# Reading mutations in a nanobody against a JAB domain

The target is the JAB domain-containing protein from Candidatus Lokiarchaeota.

Target sequence: MEIKYEKDLIFFIEQNLFEGLVACVDAASPNEACGLIFGEVEETKVEGGFQYHYIAKIFECFESSEKSPVSFLIDNLELLNEKFEHAYNKHKLNLISIFHSHPGGSYPSGVDTRNMEYLDDCGNKAFKNQIWTIMDASTKELNGYIYLQNEFLQINVQKKE

Starting nanobody, numbered sequentially like the target: QVQLVESGGGLVQVGGSLRLSCVVSGSPFGLYDIGWYRQAPGKRREMVADIDGYGRTEYAGSVKGRFTISRDNAKKTSYLQMNNVKPEDTGVYYCRLSLFKEYWGQGTQVTVSS

This is the structural model for those sequences.
């Protein structure tokens, strides 16, 4: 799978999983929440090429931390590996998104952009082409981003009933 | 401390087979990419085979159909099965473990003789 354009991606999340994100964010407040979204990536043939559907299935909320999401992941590799193995071994699900919240806004900060770049370039395939989902803690607006060709690009996020 | 120990290298006749092993200790294993690289004298280290945490594999074109990479997460071990070896397969074979940073083993020598 080789993703070239952000317009070719759609991130799908069902209402009850979205409510799980909201609960994680509310429990972490006033700190930023973070977590991992596991799911499936499907290649769908469309006119003129392919579309890639990231389908969220499971969300794992991490306990509230004052650290950035990347710092939390780096400091907690045993926990990260446990969640990865559980999702794959039990459900055959992939890590498809790294999630966190901001007190206001659903856009990457300067720190976020450096961390997204670091994980995309780290050489591990599980973190390649990850969707970074960011929730505004006050409005609950959810946006998604991918790092492509040295740019951070917003992608299409669709909430399904 | 993360440690990678390769074994199984040695002398093998052209057309023969050899199985390399890489045992990882001091680290979780399942999330990590693990791969095999080789380096012939005077040449750059090149990727031979790679397997990710989901079991998806990639191979250098020169070894496709002849080499098979696998992993056993319970034993924290990767295997490289080398079949129908050729003189150009001679080199030092290194195991690579990768998540946020990479770790390398010390290497095991494979020598293909006619």

The structures and effects described here come from a structural model; they are plausible predictions, and none has been verified by experiment.

## 1. D33L

The first variant carried the mutation D33L, in CDR1 of the nanobody, and was predicted to be a much weaker binder than the starting design. Asp33 had lain against the target's Asn124 and Lys125, and its side chain had hydrogen-bonded to the backbone of Lys125. The model could not place Leu33 dependably, so its new contacts cannot be read. A likely reason for the drop is that leucine has neither the negative charge nor the hydrogen-bonding ability that suited a spot beside a lysine. The starting design remained the working design.

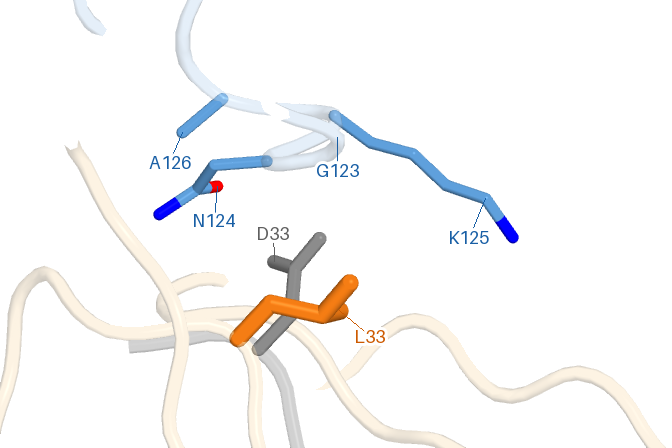
Close-up of D33L, with the old side chain in gray, the new one in orange, and target residues Gly123, Asn124, Lys125 and Ala126 in blue. The close-ups each come from a single predicted structure, whose polar contacts are dashed; a bond that most other predictions lack is treated as absent in the text.

## 2. D33E

At the same CDR1 position, D33E was expected to give a weaker binder than the working design, though the loss was not described as large. Glutamate keeps the negative charge of Asp33, yet the model again gave no reliable placement beside the target's Asn124 and Lys125. Charge alone therefore did not seem to be enough. The extra length of glutamate may have fitted this site poorly. The mutation was not kept.

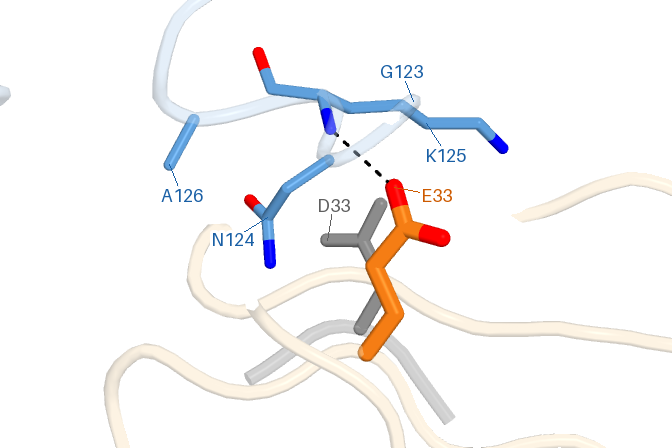
Close-up of D33E, showing target residues Gly123, Asn124, Lys125 and Ala126.

## 3. Y54M

Y54M, in CDR2, was predicted to be strongly deleterious. In the working design, Tyr54 rested against the target's Phe84, Tyr88 and Asn94. Its side chain hydrogen-bonded to the backbone of Leu95, and its own backbone bonded to Tyr88. No trustworthy position emerged for Met54. Methionine is greasy but has no aromatic ring or hydroxyl group, which probably made it a poor substitute here. Tyr54 stayed.

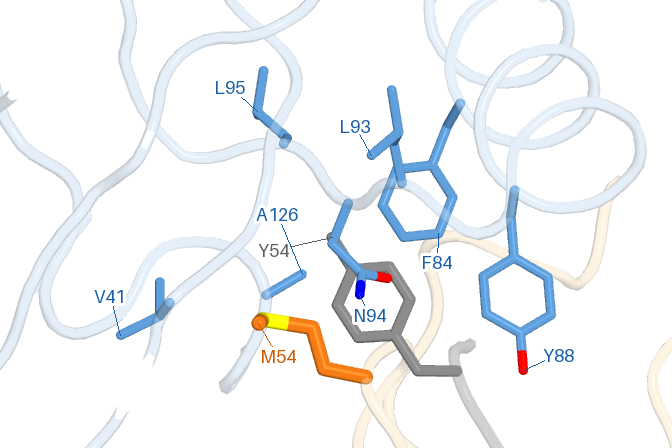
Close-up of Y54M, showing target residues Val41, Phe84, Tyr88, Leu93, Asn94, Leu95 and Ala126.

## 4. L99E

The mutation L99E, in CDR3, was predicted to be neutral: the variant ranked about level with the working design. Leu99 had sat against the target's Asn124 and Phe127. In the variant the nanobody took up a different pose, and Glu99 came only marginally near Lys125 and Ala126. Those sparse contacts do not explain why predicted affinity held up, and a changed pose makes a residue-by-residue comparison unsafe. With no gain to carry forward, Leu99 was retained.

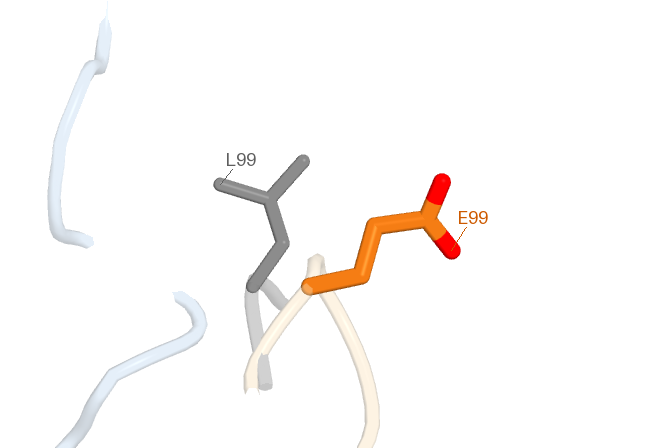
Close-up of L99E, with the old binder laid onto the new pose; no target residue is close enough to be drawn.

## 5. L99I

L99I was predicted to diminish binding relative to the working design. Isoleucine is as hydrophobic as leucine and about the same size, but it is branched differently. The model did not settle on a dependable placement for Ile99 near the target's Asn124 and Phe127, where Leu99 had made its contacts. The difference in shape may have mattered, though the structure gives no direct evidence of how. The working design was unchanged.

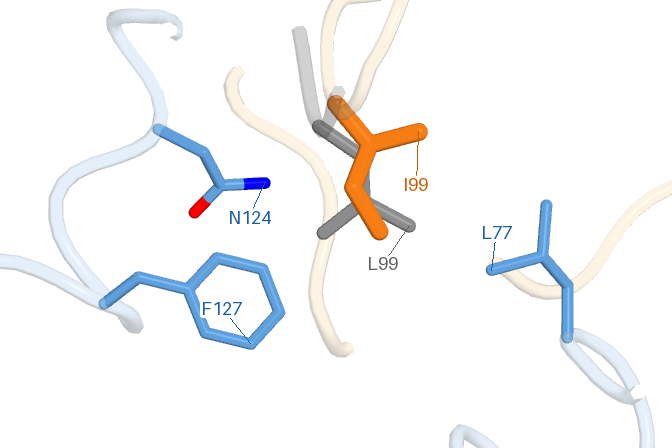
Close-up of L99I, showing target residues Leu77, Asn124 and Phe127.

## 6. L31I

L31I, in CDR1, was expected to be a far stronger binder, and it became the new working design. Leu31 had already touched the target's Leu80, Asn81 and Phe84, while its backbone hydrogen-bonded to Asn81 and Asn124. Ile31 kept all of these and added contacts with Ala126 and Phe127. Nearby, the nanobody's Pro28 gained a contact with the target's Leu77. The wider nonpolar contact is a reasonable explanation for the large predicted gain.

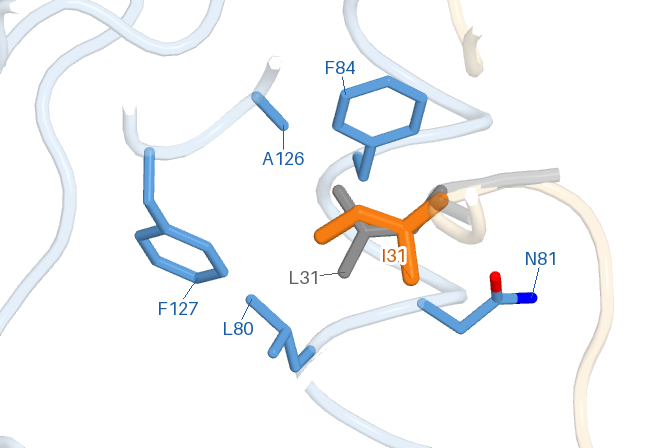
Close-up of L31I, showing target residues Leu80, Asn81, Phe84, Ala126 and Phe127.

## 7. S98V

Added to the Ile31 design, the CDR3 mutation S98V was predicted to be advantageous, and it too was carried forward. Ser98 had met the target only through a backbone hydrogen bond to Asn124. Val98 kept that bond and also lay against Gly123. Elsewhere, Asp33 gained a hydrogen bond to Asn124 and Tyr54 a contact with Ala126, while Gly30 lost its backbone bond to Glu85 and Ile31 its contact with Ala126. The added nonpolar surface of valine may have helped, but the exchanges around it prevent a clean accounting.

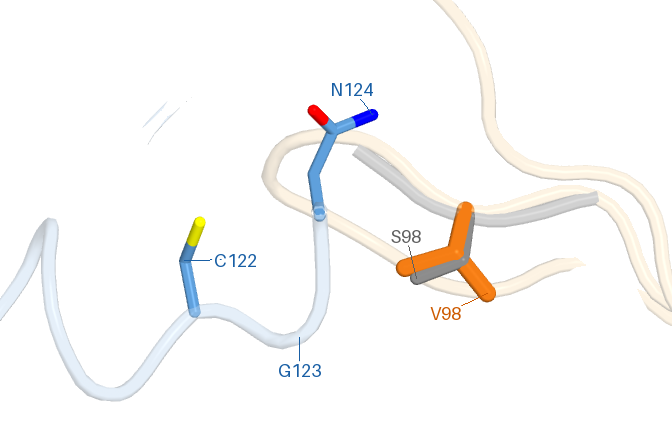
Close-up of S98V, showing target residues Cys122, Gly123 and Asn124.

## 8. F100Y

F100Y, in CDR3, was predicted to be severely damaging to the working design, which now held Ile31 and Val98. Phe100 had been surrounded by the target's Leu73, Ile74, Leu77, Leu80, Leu119 and Phe127. In the variant the nanobody adopted another pose, with Tyr100 against Phe84 and Asn94 instead. Tyrosine keeps the aromatic ring but adds a polar hydroxyl, which was probably unwelcome in so greasy a pocket. Phe100 was kept.

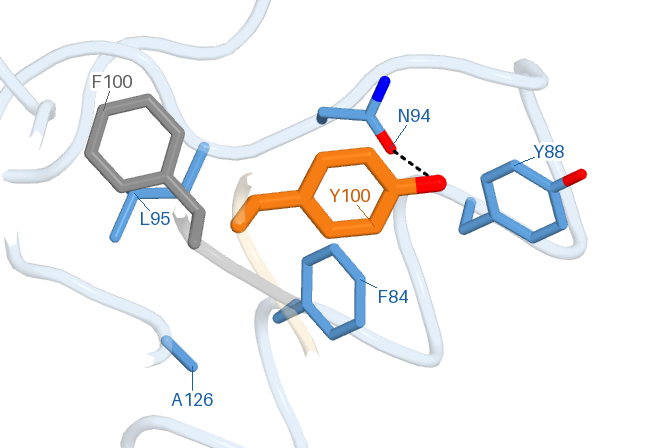
Close-up of F100Y, with the old binder laid onto the new pose, showing target residues Phe84, Tyr88, Asn94, Leu95 and Ala126.

## 9. L99V

Predicted affinity was much lower for L99V than for the working design. Leu99's contacts with the target's Asn124 and Phe127 gave way to a backbone hydrogen bond from Val99 to Asn129. The damage extended to CDR1: Pro28 lost Leu77, and Ile31 lost both Asn81 and Phe127. Valine is smaller than leucine and may have been unable to fill the same space. The mutation was dropped.

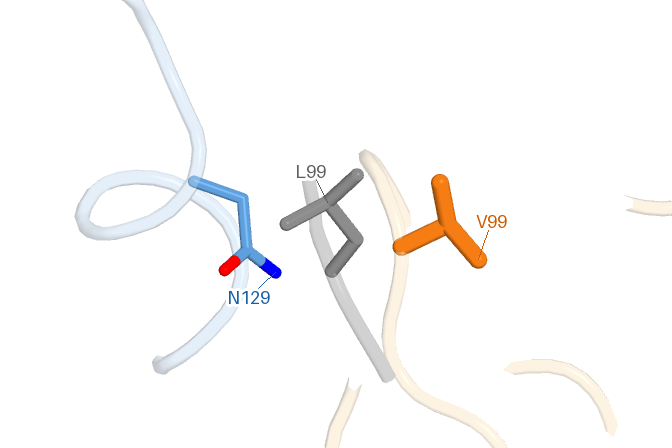
Close-up of L99V, with the old binder laid onto the new pose, showing target residue Asn129.

## 10. L99Y

L99Y, a change to a much larger residue, was likewise expected to bind far more weakly than the working design. The nanobody settled into a different pose, in which the backbone of Tyr99 hydrogen-bonded to the target's Asn129 and the contacts of Leu99 with Asn124 and Phe127 were gone. The bulk of tyrosine may simply not have been accommodated in the original arrangement. Leu99 remained in place.

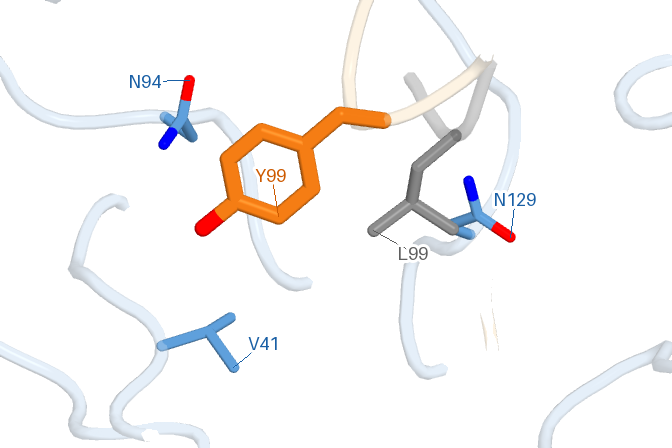
Close-up of L99Y, with the old binder laid onto the new pose, showing target residues Val41, Asn94 and Asn129.

## 11. I31H

Returning to CDR1, I31H was predicted to be highly deleterious. Ile31 in the working design touched the target's Leu80, Asn81, Phe84 and Phe127, with backbone hydrogen bonds to Asn81 and Asn124. The model offered no firm placement for His31. Histidine is more polar than isoleucine, a likely handicap beside leucine and phenylalanine side chains. Ile31 was retained.

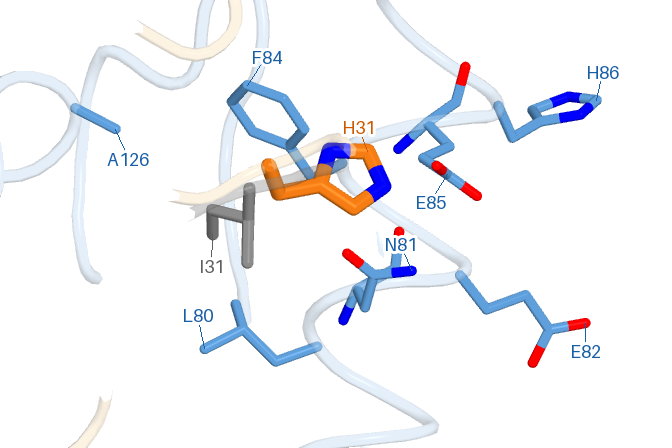
Close-up of I31H, with the variant laid onto the earlier design's pose, showing target residues Leu80, Asn81, Glu82, Phe84, Glu85, His86 and Ala126.

## 12. F100K

The CDR3 mutation F100K was predicted to weaken binding greatly. It put a positively charged side chain where Phe100 had been in contact with the target's Leu73, Ile74, Leu77, Leu80, Leu119 and Phe127. No reliable pose was found for Lys100. Burying a charge among nonpolar residues is usually costly, which probably accounts for the result. The working design stood.

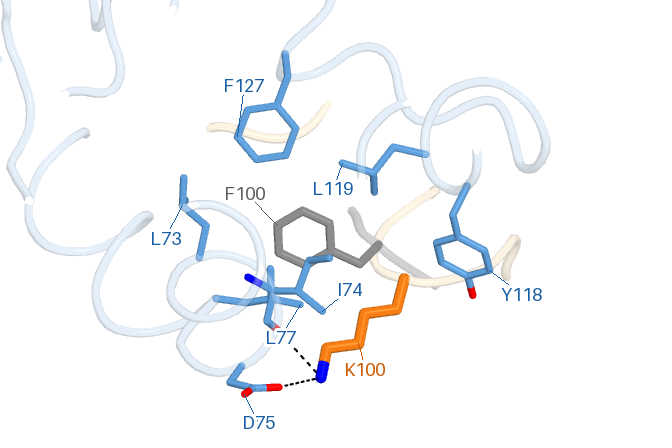
Close-up of F100K, showing target residues Leu73, Ile74, Asp75, Leu77, Tyr118, Leu119 and Phe127.

## 13. F29R

F29R, in CDR1, was also expected to be a much weaker binder, although Phe29 had made only slight contact with the target's Asn81. Arg29 grazed Asn81 and Glu85, and Leu99 gained a backbone hydrogen bond to Asn124. Against this, Pro28 lost Glu78, Ile31 lost Asn81, and Asp33 lost its hydrogen bond to Asn124. The direct contacts of residue 29 do not explain so large a drop; disturbance of its neighbors may have contributed. Phe29 stayed.

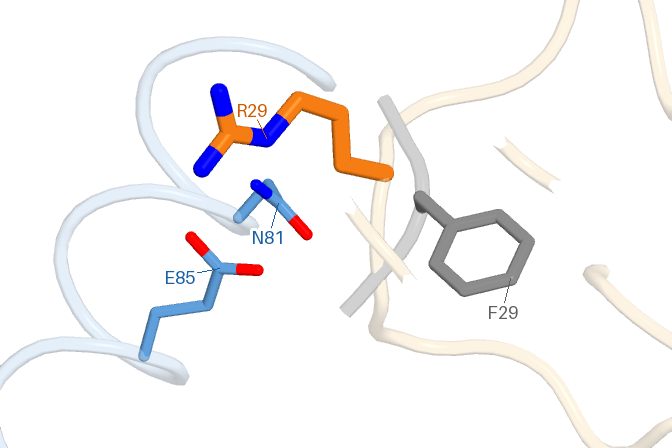
Close-up of F29R, showing target residues Asn81 and Glu85.

## 14. I31N

I31N was predicted to be strongly damaging to the working design. As with the other polar replacement at this position, the model could not place the new side chain with assurance near the target's Leu80, Asn81, Phe84 and Phe127. Asparagine offers little nonpolar surface to these neighbors, which plausibly explains the loss. Ile31 was kept.

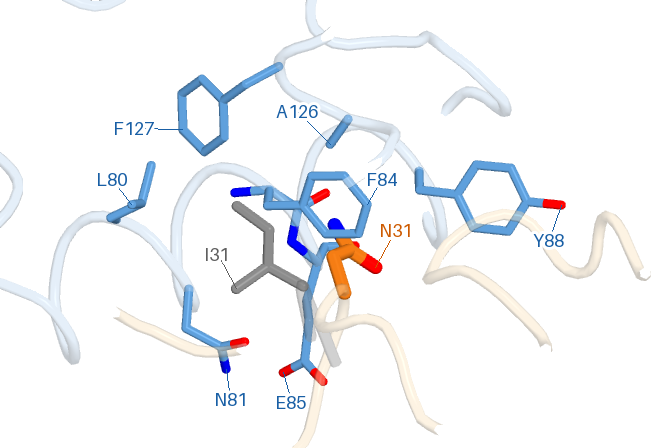
Close-up of I31N, with the variant laid onto the earlier design's pose, showing target residues Leu80, Asn81, Phe84, Glu85, Tyr88, Ala126 and Phe127.

## 15. G30L

G30L, next door in CDR1, was predicted to be a weaker binder, even though it added contacts. Leu30 preserved the backbone hydrogen bond of Gly30 to the target's Asn81 and newly touched Phe84 and Glu85; Glu58 also gained contact with Lys125. Meanwhile, Ile31 lost Phe127 and Tyr54 lost Ala126. The larger side chain may have cost more at its neighbors than it earned itself. Gly30 was retained.

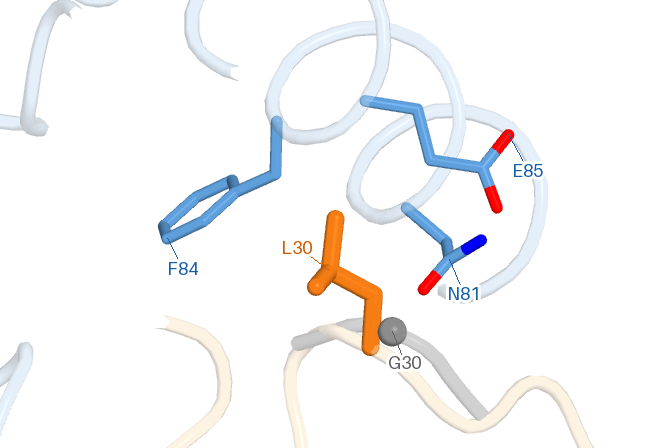
Close-up of G30L, showing target residues Asn81, Phe84 and Glu85.

## 16. Y54G

Y54G, in CDR2, was expected to diminish binding severely. Tyr54 had touched the target's Phe84, Tyr88, Asn94 and Ala126, with a backbone hydrogen bond to Tyr88 and a side-chain bond to the backbone of Leu95. Glycine has no side chain to replace those contacts. The nanobody moved to a different pose, where Gly54 made only a glancing approach to Gln149. The mutation was rejected.

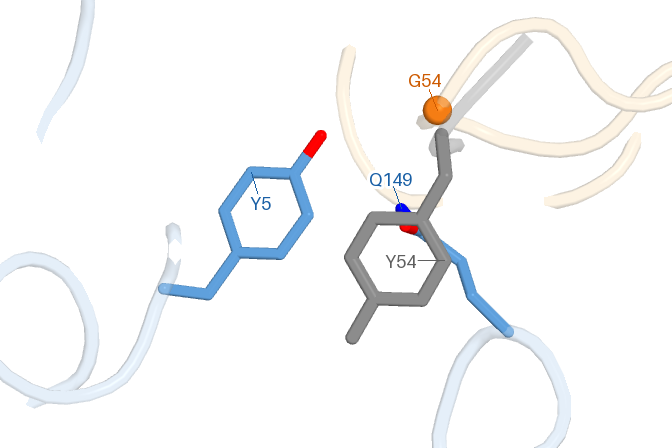
Close-up of Y54G, with the old binder laid onto the new pose, showing target residues Tyr5 and Gln149.

## The final design

The best design overall was the one carrying L31I and S98V, predicted to be a far stronger binder than the starting nanobody.

Final nanobody sequence: QVQLVESGGGLVQVGGSLRLSCVVSGSPFGIYDIGWYRQAPGKRREMVADIDGYGRTEYAGSVKGRFTISRDNAKKTSYLQMNNVKPEDTGVYYCRLVLFKEYWGQGTQVTVSS

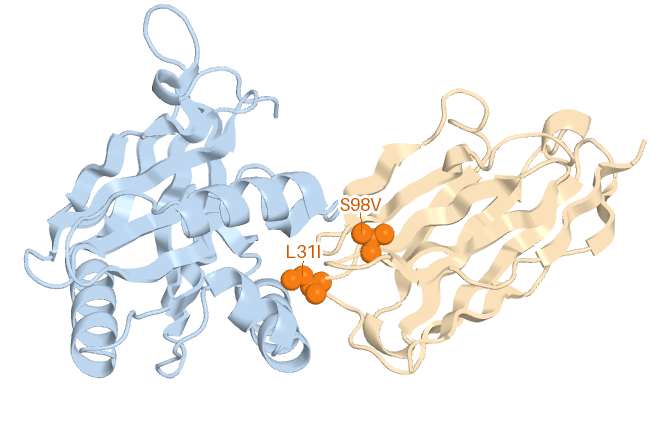
The whole final complex, with the target in pale blue, the binder in pale orange, and the side chains that differ from the start shown as orange spheres.

## What this target wants from a binder

The predictions favor a nonpolar center with polar contacts beside it. Position 100 should be phenylalanine, set among the target's Leu73, Ile74, Leu77, Leu80, Leu119 and Phe127; both a hydroxyl and a charge were predicted to be very costly there. Position 31 favors isoleucine over leucine, and polar histidine or asparagine should be avoided.

Position 54 favors tyrosine, since neither methionine nor glycine was an adequate replacement. Position 33 favors aspartate beside Asn124 and Lys125, where neither leucine nor the longer glutamate served as well. Asp50 and Glu58 also form modelled salt bridges with Lys125, but they were never varied, so their importance is untested.

Position 99 calls for caution. Leucine was preferred to isoleucine, valine and tyrosine, but glutamate was neutral in the starting design, in a different pose, so a simple rule about hydrophobicity does not hold. At position 98, valine was favored over serine, with the reason blurred by shifts nearby. Finally, the predictions favor leaving Gly30 and Phe29 alone: new contacts at either position came with losses at neighboring residues.